# Fitting a minibinder to a bacterial DUF493 protein

A tyrosine stands out on one helix of our target, a bacterial DUF493 domain-containing protein, offering both a ring to pack against and a hydroxyl for hydrogen bonding. The wider site includes a leucine-rich helix, strands bearing positive charges and a hydrophobic tail.

The target sequence: MSDDLLLRLKEKLDEHHSFPCPYTFKFIVPLAKFAEMVELLKGFKFTTRESRTGKYISFTAELHMESSERVISIYRAAASIEGLIAL

The starting design, a helical minibinder of 93 residues: SVSEKGGLALFGLFFFFIGMAKRSSKEAKEVRREYRKLIRRPTRRNARRVLRALRRFFKKEGDLDFFEDVEKELPEYERALLILGEYIKEHQQ

Modelled complex:
């Protein structure tokens, strides 16, 4: 998918948020990727919840985001983690 | 909830469907199939079909517990899917 579509989605984000603002991320990763997710969120406060089957763990983090570009950069970094689900 | 506006879940779902292209399971293929239908015809019905496929995916691979969080905000996710489908369809033209 081209950067042009991502730019359009960024414009939509800017319509609905006044940055800087709190922004809540929710990521679900396979349990094997726990350490990678912890490193991505290093320095931020987050909570976790393991799935009932134990195959996955969710991370919920409310971060102070300076800009929509910063939000997108976090999503891009998270997307590199195999098996990640963003909600 | 994370946002009262339909735009918040949009980015999560955008990156979710990018990740689904890499998965080979039957349930992931079904999610991708319903997502392509939504892009072709962005309607509330097709958005609901994507959500039902996601529910089956979470039941099989991701644990249904996480889909319960989605179900608490189902109208928000339905609206986000519709918006995403419209944007991707428009971009592909």
């Amino acid at each position: 998918m081209s950067d042009d579509l991502l730019l359009r989605l960024k414009e939509k984000l800017d319509e609905h948020h006044s940055f800087p603002c709190p922004y809540t991320f929710k990521f679900i990763v396979p349990l094997a990727k726990f350490a990678e997710m912890v490193e991505l969120l290093k320095g931020f406060k987050f909570t976790t919840r393991e799935s009932r089957t134990g195959k996955y763990i969710s991370f919920t983090a409310e971060l102070h985001m300076e800009s929509s570009e910063r939000v997108i950069s976090i999503y891009r970094a998270a997307a590199s983690i195999e098996g990640l689900i963003a909600l | 909830s994370v946002s009262e506006k339909g735009g918040l879940a949009l980015f999560g779902l955008f990156f979710f469907f990018i990740g689904m292209a890499k998965r080979s399971s039957k349930e992931a293929k079904e999610v991708r199939r319903e997502y392509r239908k939504l892009i072709r015809r962005p309607t509330r019905r097709n958005a609901r079909r994507v959500l039902r496929a996601l529910r089956r995916f979470f039941k099989k691979e991701g644990d249904l517990d996480f889909f319960e969080d989605v179900e608490k905000e189902l109208p928000e996710y339905e609206r986000a899917l519709l918006i995403l489908g419209e944007y991707i369809k428009e971009h592909q033209q």

Each candidate makes a substitution in the template, meaning the best design so far, and is compared with it. All structures and outcomes here are computed predictions, and none is a laboratory measurement.

## 1. Leu10 to phenylalanine

Problem: How does p.Leu10Phe fare in the binder's first helix?

Solution: It scores below the template. Leu10 rests against target Leu9 and Lys12, whereas the phenylalanine variant cannot be placed reliably. A broad, rigid ring may fit this spot less easily than leucine does.

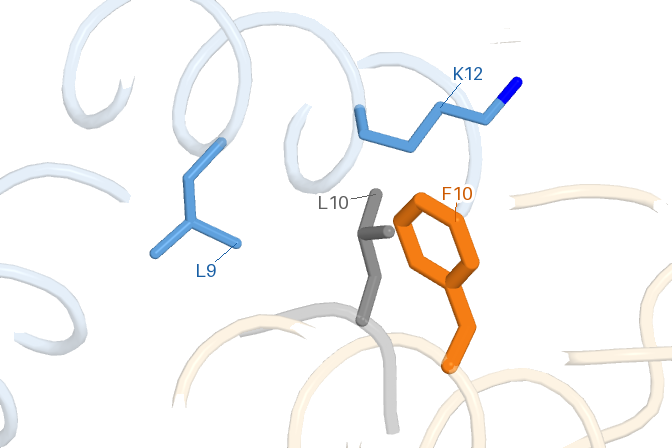
The p.Leu10Phe substitution, with the old side chain in gray, the new one in orange, and target Leu9 and Lys12 in blue. In every panel, a dashed line is a polar contact in that particular model; the text counts only contacts that most of the models share.

## 2. Phe58 to arginine

Problem: What does p.Phe58Arg do in the binder's third helix?

Solution: The predicted effect is strongly negative. Phe58 packs against Ile85 in the target's tail, and with arginine no dependable binding arrangement emerges. A charged group is probably a poor partner for that hydrophobic surface.

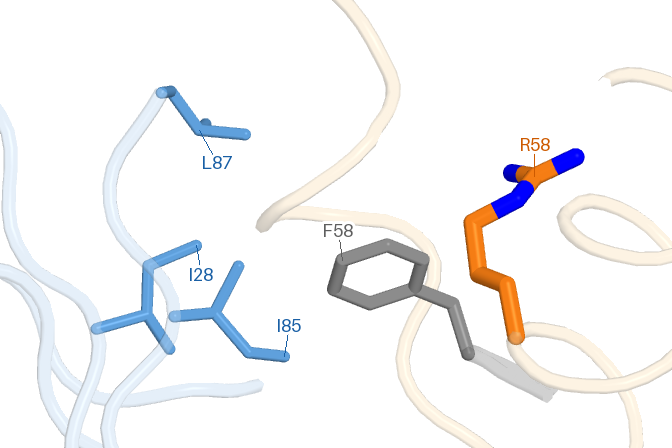
The p.Phe58Arg substitution beside target Ile28, Ile85 and Leu87.

## 3. Phe14 to tyrosine

Problem: Does adding a hydroxyl to the first helix with p.Phe14Tyr matter?

Solution: It is predicted to be harmless, without improving on the template. Tyrosine keeps the contacts with target Leu5, Leu6 and Leu9 but loses Met1, while binder Val70 leaves target Leu87. Covering the leucines may be the ring's main job.

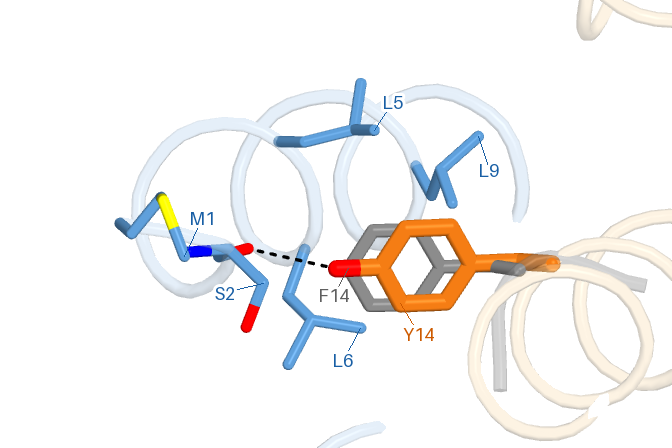
The p.Phe14Tyr substitution with target Met1, Ser2, Leu5, Leu6 and Leu9.

## 4. Phe58 to tyrosine

Problem: What about the same addition in the third helix, p.Phe58Tyr?

Solution: This is predicted to be harmful. Where phenylalanine meets target Ile85, tyrosine leaves the complex uncertain. The penalty is smaller than with arginine, suggesting that a polar group is unwelcome here and a charge more so.

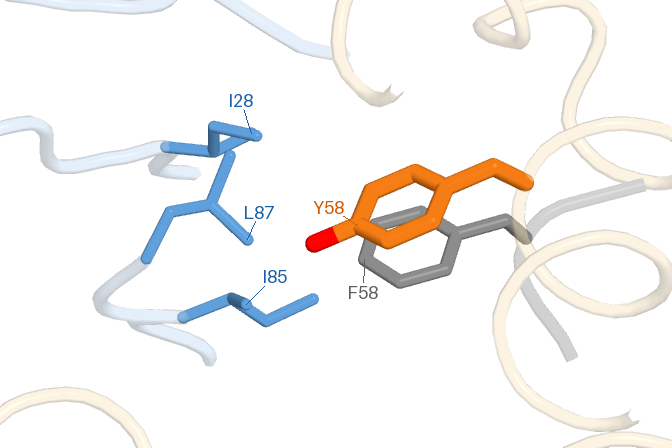
The p.Phe58Tyr substitution near target Ile28, Ile85 and Leu87.

## 5. Tyr77 to histidine

Problem: How does the binder's fifth helix take p.Tyr77His?

Solution: The candidate scores about level with the template, which stays. Tyr77 only grazes target Leu87, and histidine finds no lasting partner. The binder shifts: among other changes, its Phe58 gains target Ile28 and Tyr56, while its Phe11 loses target Lys10 and Leu13. These exchanges may cancel out.

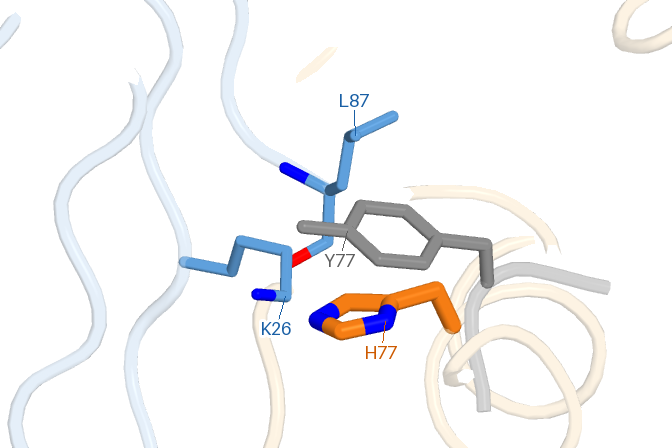
The p.Tyr77His substitution with target Lys26 and Leu87, the old binder overlaid on the new pose.

## 6. Phe15 to glutamine

Problem: What follows from p.Phe15Gln, which puts an amide in the first helix?

Solution: The predicted effect is negative. Phe15 bridges target helices, touching Leu6 on one and Tyr75, Arg76 and Ala79 on another. The glutamine variant has no trustworthy placement, plausibly because a flexible, polar side chain cannot replace that broad packing surface.

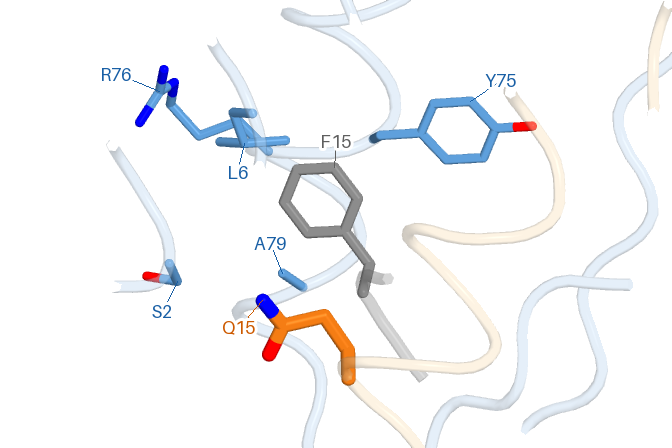
The p.Phe15Gln substitution among target Ser2, Leu6, Tyr75, Arg76 and Ala79.

## 7. Phe66 to glutamine

Problem: How does that exchange play out in the binder's fourth helix, as p.Phe66Gln?

Solution: The predicted effect is neutral, so the template stands. Phe66 spreads over target Ile28, Arg49, Ser51, Tyr56, Ile57 and Ser58, of which glutamine keeps only Ile28 and Ser51. New contacts, such as binder Asp65 with target Ser51, might compensate, but they do not clearly explain the tolerance.

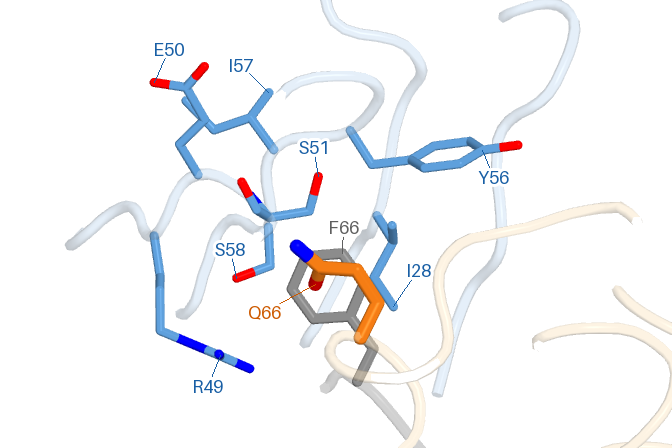
The p.Phe66Gln substitution facing target residues including Ile28, Arg49, Ser51 and Tyr56.

## 8. Tyr77 to phenylalanine

Problem: Does removing a hydroxyl from the fifth helix with p.Tyr77Phe make a difference?

Solution: It is predicted to be harmless but no help, and is not kept. Tyrosine's faint touch on target Leu87 gives way to no consistent contact. Together with the histidine result, this suggests a peripheral position.

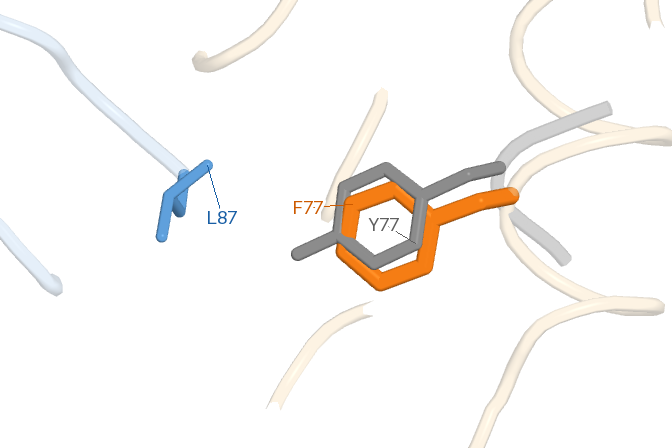
The p.Tyr77Phe substitution near target Leu87.

## 9. Gly62 to tryptophan

Problem: What happens with p.Gly62Trp, at the end of the third helix?

Solution: It scores far below the template. Gly62 has no regular partner on the target, yet tryptophan leaves the binder without a credible docking position. Lost side-chain contacts cannot explain this. The bulky ring may clash, or the backbone may need glycine's freedom to turn.

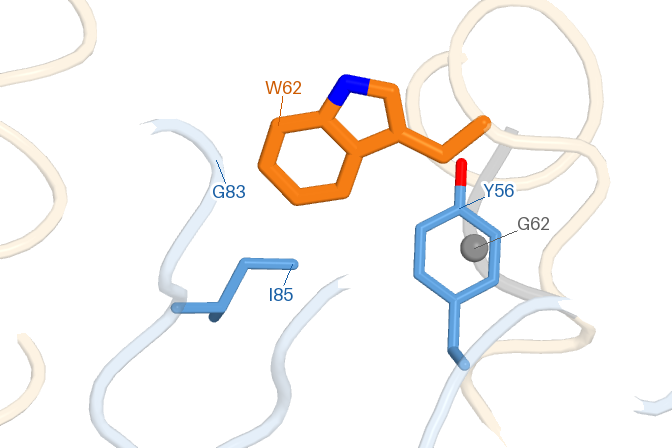
The p.Gly62Trp substitution with target Tyr56, Gly83 and Ile85.

## 10. Phe15 to leucine

Problem: How does a smaller hydrophobic residue do in the first helix, with p.Phe15Leu?

Solution: The substitution is predicted to be harmful. Phenylalanine's packing on target Leu6, Tyr75, Arg76 and Ala79 gives way to an uncertain complex. Since leucine and glutamine both fall short, the ring's size and flat shape probably matter beyond hydrophobicity alone.

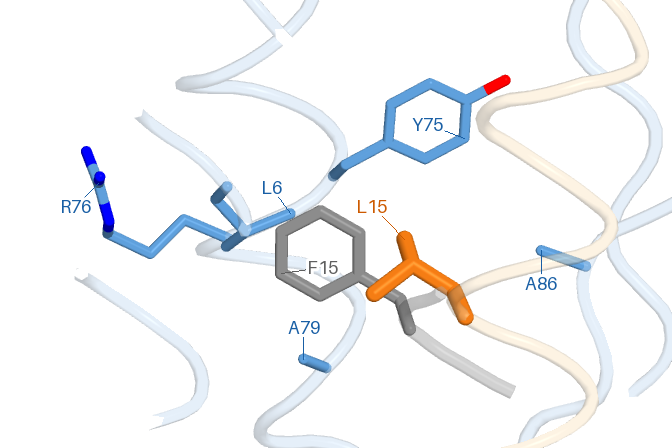
The p.Phe15Leu substitution amid target Leu6, Tyr75, Arg76, Ala79 and Ala86.

## 11. Tyr87 to methionine

Problem: What comes of p.Tyr87Met in the fifth helix?

Solution: It scores above the template and replaces it. Tyr87 lies against target Leu9 and Lys12, while methionine lies against Arg8 and Leu9. Its flexible chain may follow this helix surface better than a rigid ring. The gain comes even though binder Phe11 loses target Lys10 and binder Phe15 loses target Leu6.

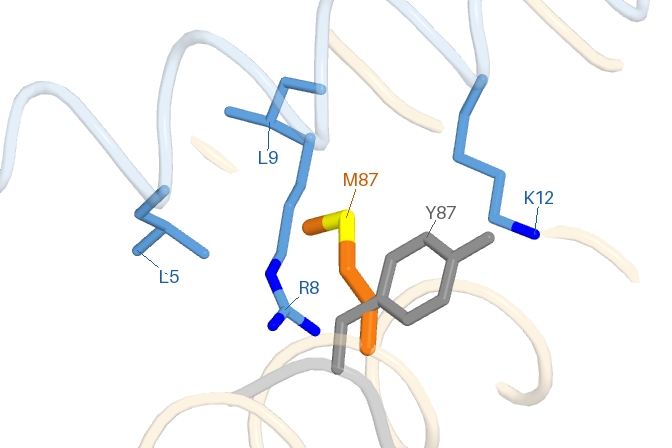
The p.Tyr87Met substitution alongside target Leu5, Arg8, Leu9 and Lys12.

## 12. Phe11 to glycine

Problem: What does removing a first-helix side chain with p.Phe11Gly do?

Solution: The predicted effect is strongly positive, and this becomes the template. Phe11 presses on target Leu9, Leu13 and Tyr75, whereas glycine merely brushes Leu9, Tyr23 and Tyr75. Elsewhere, binder Gly12 gains a backbone hydrogen bond to target Tyr75, binder Glu61 hydrogen bonds to target Tyr56, and binder Ile83 reaches target His16. The ring may act as a wedge, so that removing it lets the helix settle closer.

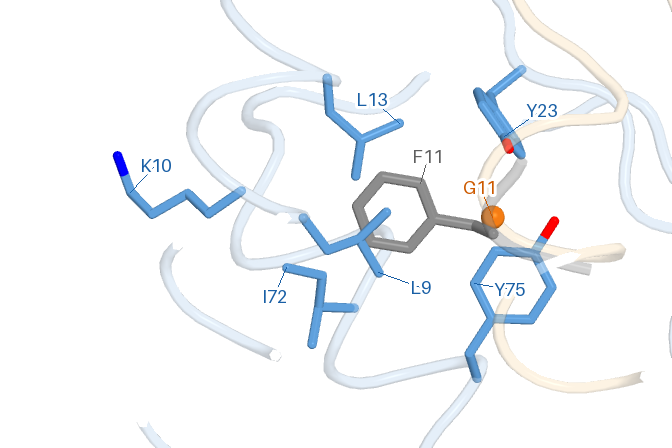
The p.Phe11Gly substitution with target residues including Leu9, Leu13, Tyr23 and Tyr75.

## 13. Asp65 to glutamate

Problem: How does p.Asp65Glu, lengthening an acid in the fourth helix, compare?

Solution: It scores below the template. Asp65 forms a salt bridge and a backbone hydrogen bond with target Arg49 and leans on Arg52. Glutamate holds none of these, and the binder shifts, its Phe58 and Val70 losing target Leu87. With charge unchanged, reach is the likely issue.

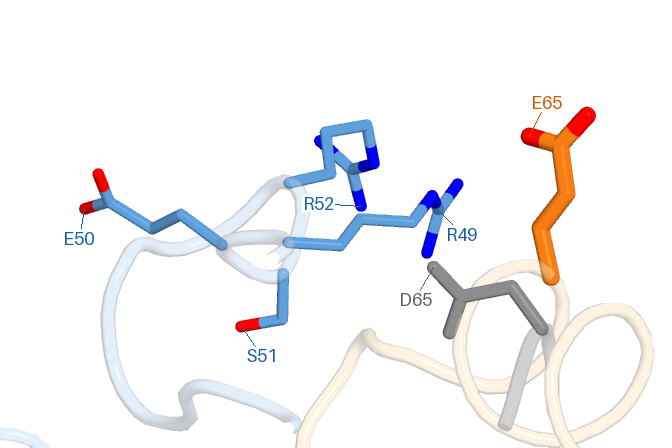
The p.Asp65Glu substitution beside target Arg49, Glu50, Ser51 and Arg52.

## 14. Gly6 to isoleucine

Problem: What is the effect of p.Gly6Ile, early in the first helix?

Solution: It is predicted to be helpful and is carried forward. Gly6 hardly reaches target His17, while isoleucine packs against His16. Binder Ser3 now hydrogen bonds to the backbone of that same His16, and binder Glu4 and Leu8 meet target His17. The added hydrophobic surface seems to secure this end of the helix, although binder Ile83 gives up target His16.

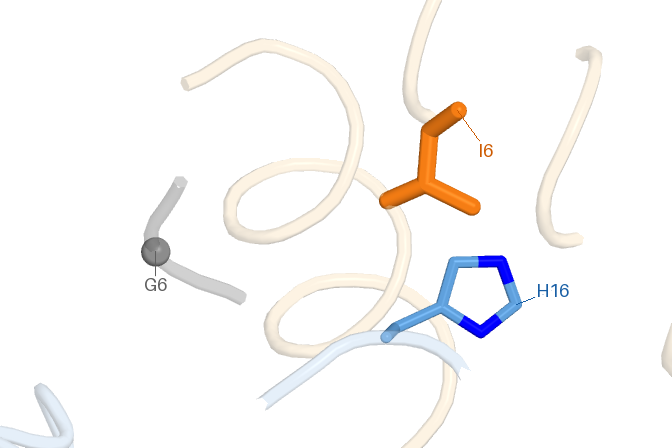
The p.Gly6Ile substitution at target His16, the old binder overlaid on the new pose.

## 15. Leu8 to serine

Problem: How does the first helix respond to p.Leu8Ser?

Solution: The candidate roughly ties with the template and is not adopted. Leu8 touches target His17, Tyr23 and Thr24. Serine retains Tyr23 and adds a backbone hydrogen bond to target Tyr75, which may offset the lost packing.

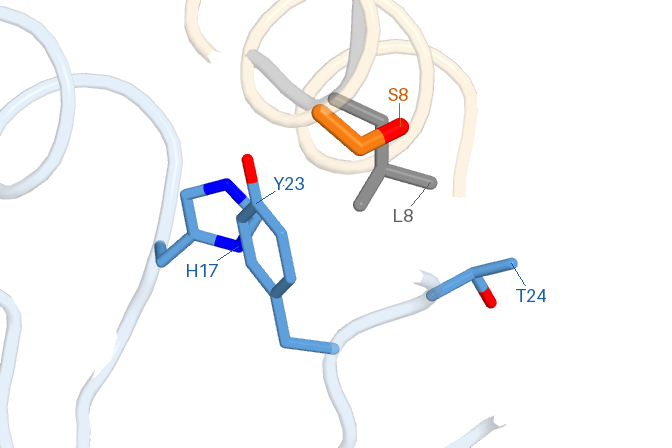
The p.Leu8Ser substitution near target His17, Tyr23 and Thr24.

## 16. Gly11 to alanine

Problem: What does a methyl group change in the first helix, with p.Gly11Ala?

Solution: The predicted effect is neutral, and glycine stays. Alanine turns light touches on target Leu13 and Tyr75 into packing, but hydrogen bonds from binder Gly12 to target Tyr75 and binder His91 to target Ser2 disappear. Small size therefore looks more important here than any single bond.

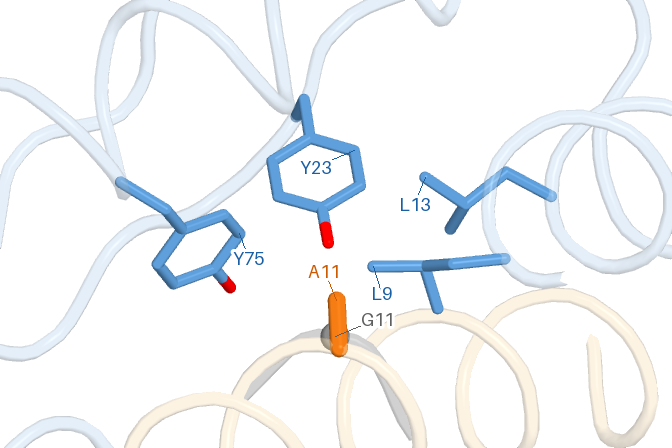
The p.Gly11Ala substitution among target Leu9, Leu13, Tyr23 and Tyr75.

## The resulting design

The best design carries p.Gly6Ile/p.Phe11Gly/p.Tyr87Met. It scores far above the start, and its interface is predicted with confidence.

Its sequence: SVSEKIGLALGGLFFFFIGMAKRSSKEAKEVRREYRKLIRRPTRRNARRVLRALRRFFKKEGDLDFFEDVEKELPEYERALLILGEMIKEHQQ

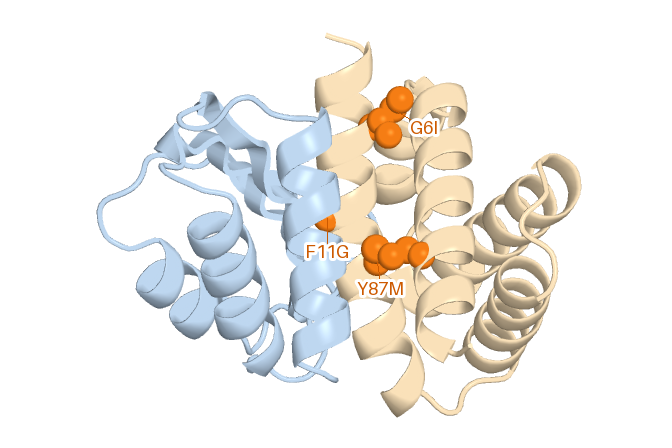
The whole final complex, with the target in pale blue, the binder in pale orange and side chains that differ from the start as orange spheres.

## What this target wants from a binder

Along the target's helices, the predictions favor hydrophobic side chains of well-matched size. On the binder, that means isoleucine at position 6, leucine at 10, an aromatic ring at 14, phenylalanine at 15 and flexible methionine at 87. Position 11, facing target Tyr75, does best with tiny glycine or alanine.

At the target's tail, they favor nonpolar binder Phe58 against target Ile85 and Leu87. The positively charged region pairs with short acids: in the final model, binder Asp65 forms a salt bridge with target Arg52, and the untested binder Asp69 with target Lys26 and Arg49. Binder positions 8, 66 and 77 tolerate the alternatives tried.

The predictions argue against phenylalanine at binder positions 10 and 11, losing the ring at 15, polarity at 58, tryptophan's bulk at 62 and a longer acid at 65. Overall, they favor side chains that fit the available space, even when a larger one would touch more of the target.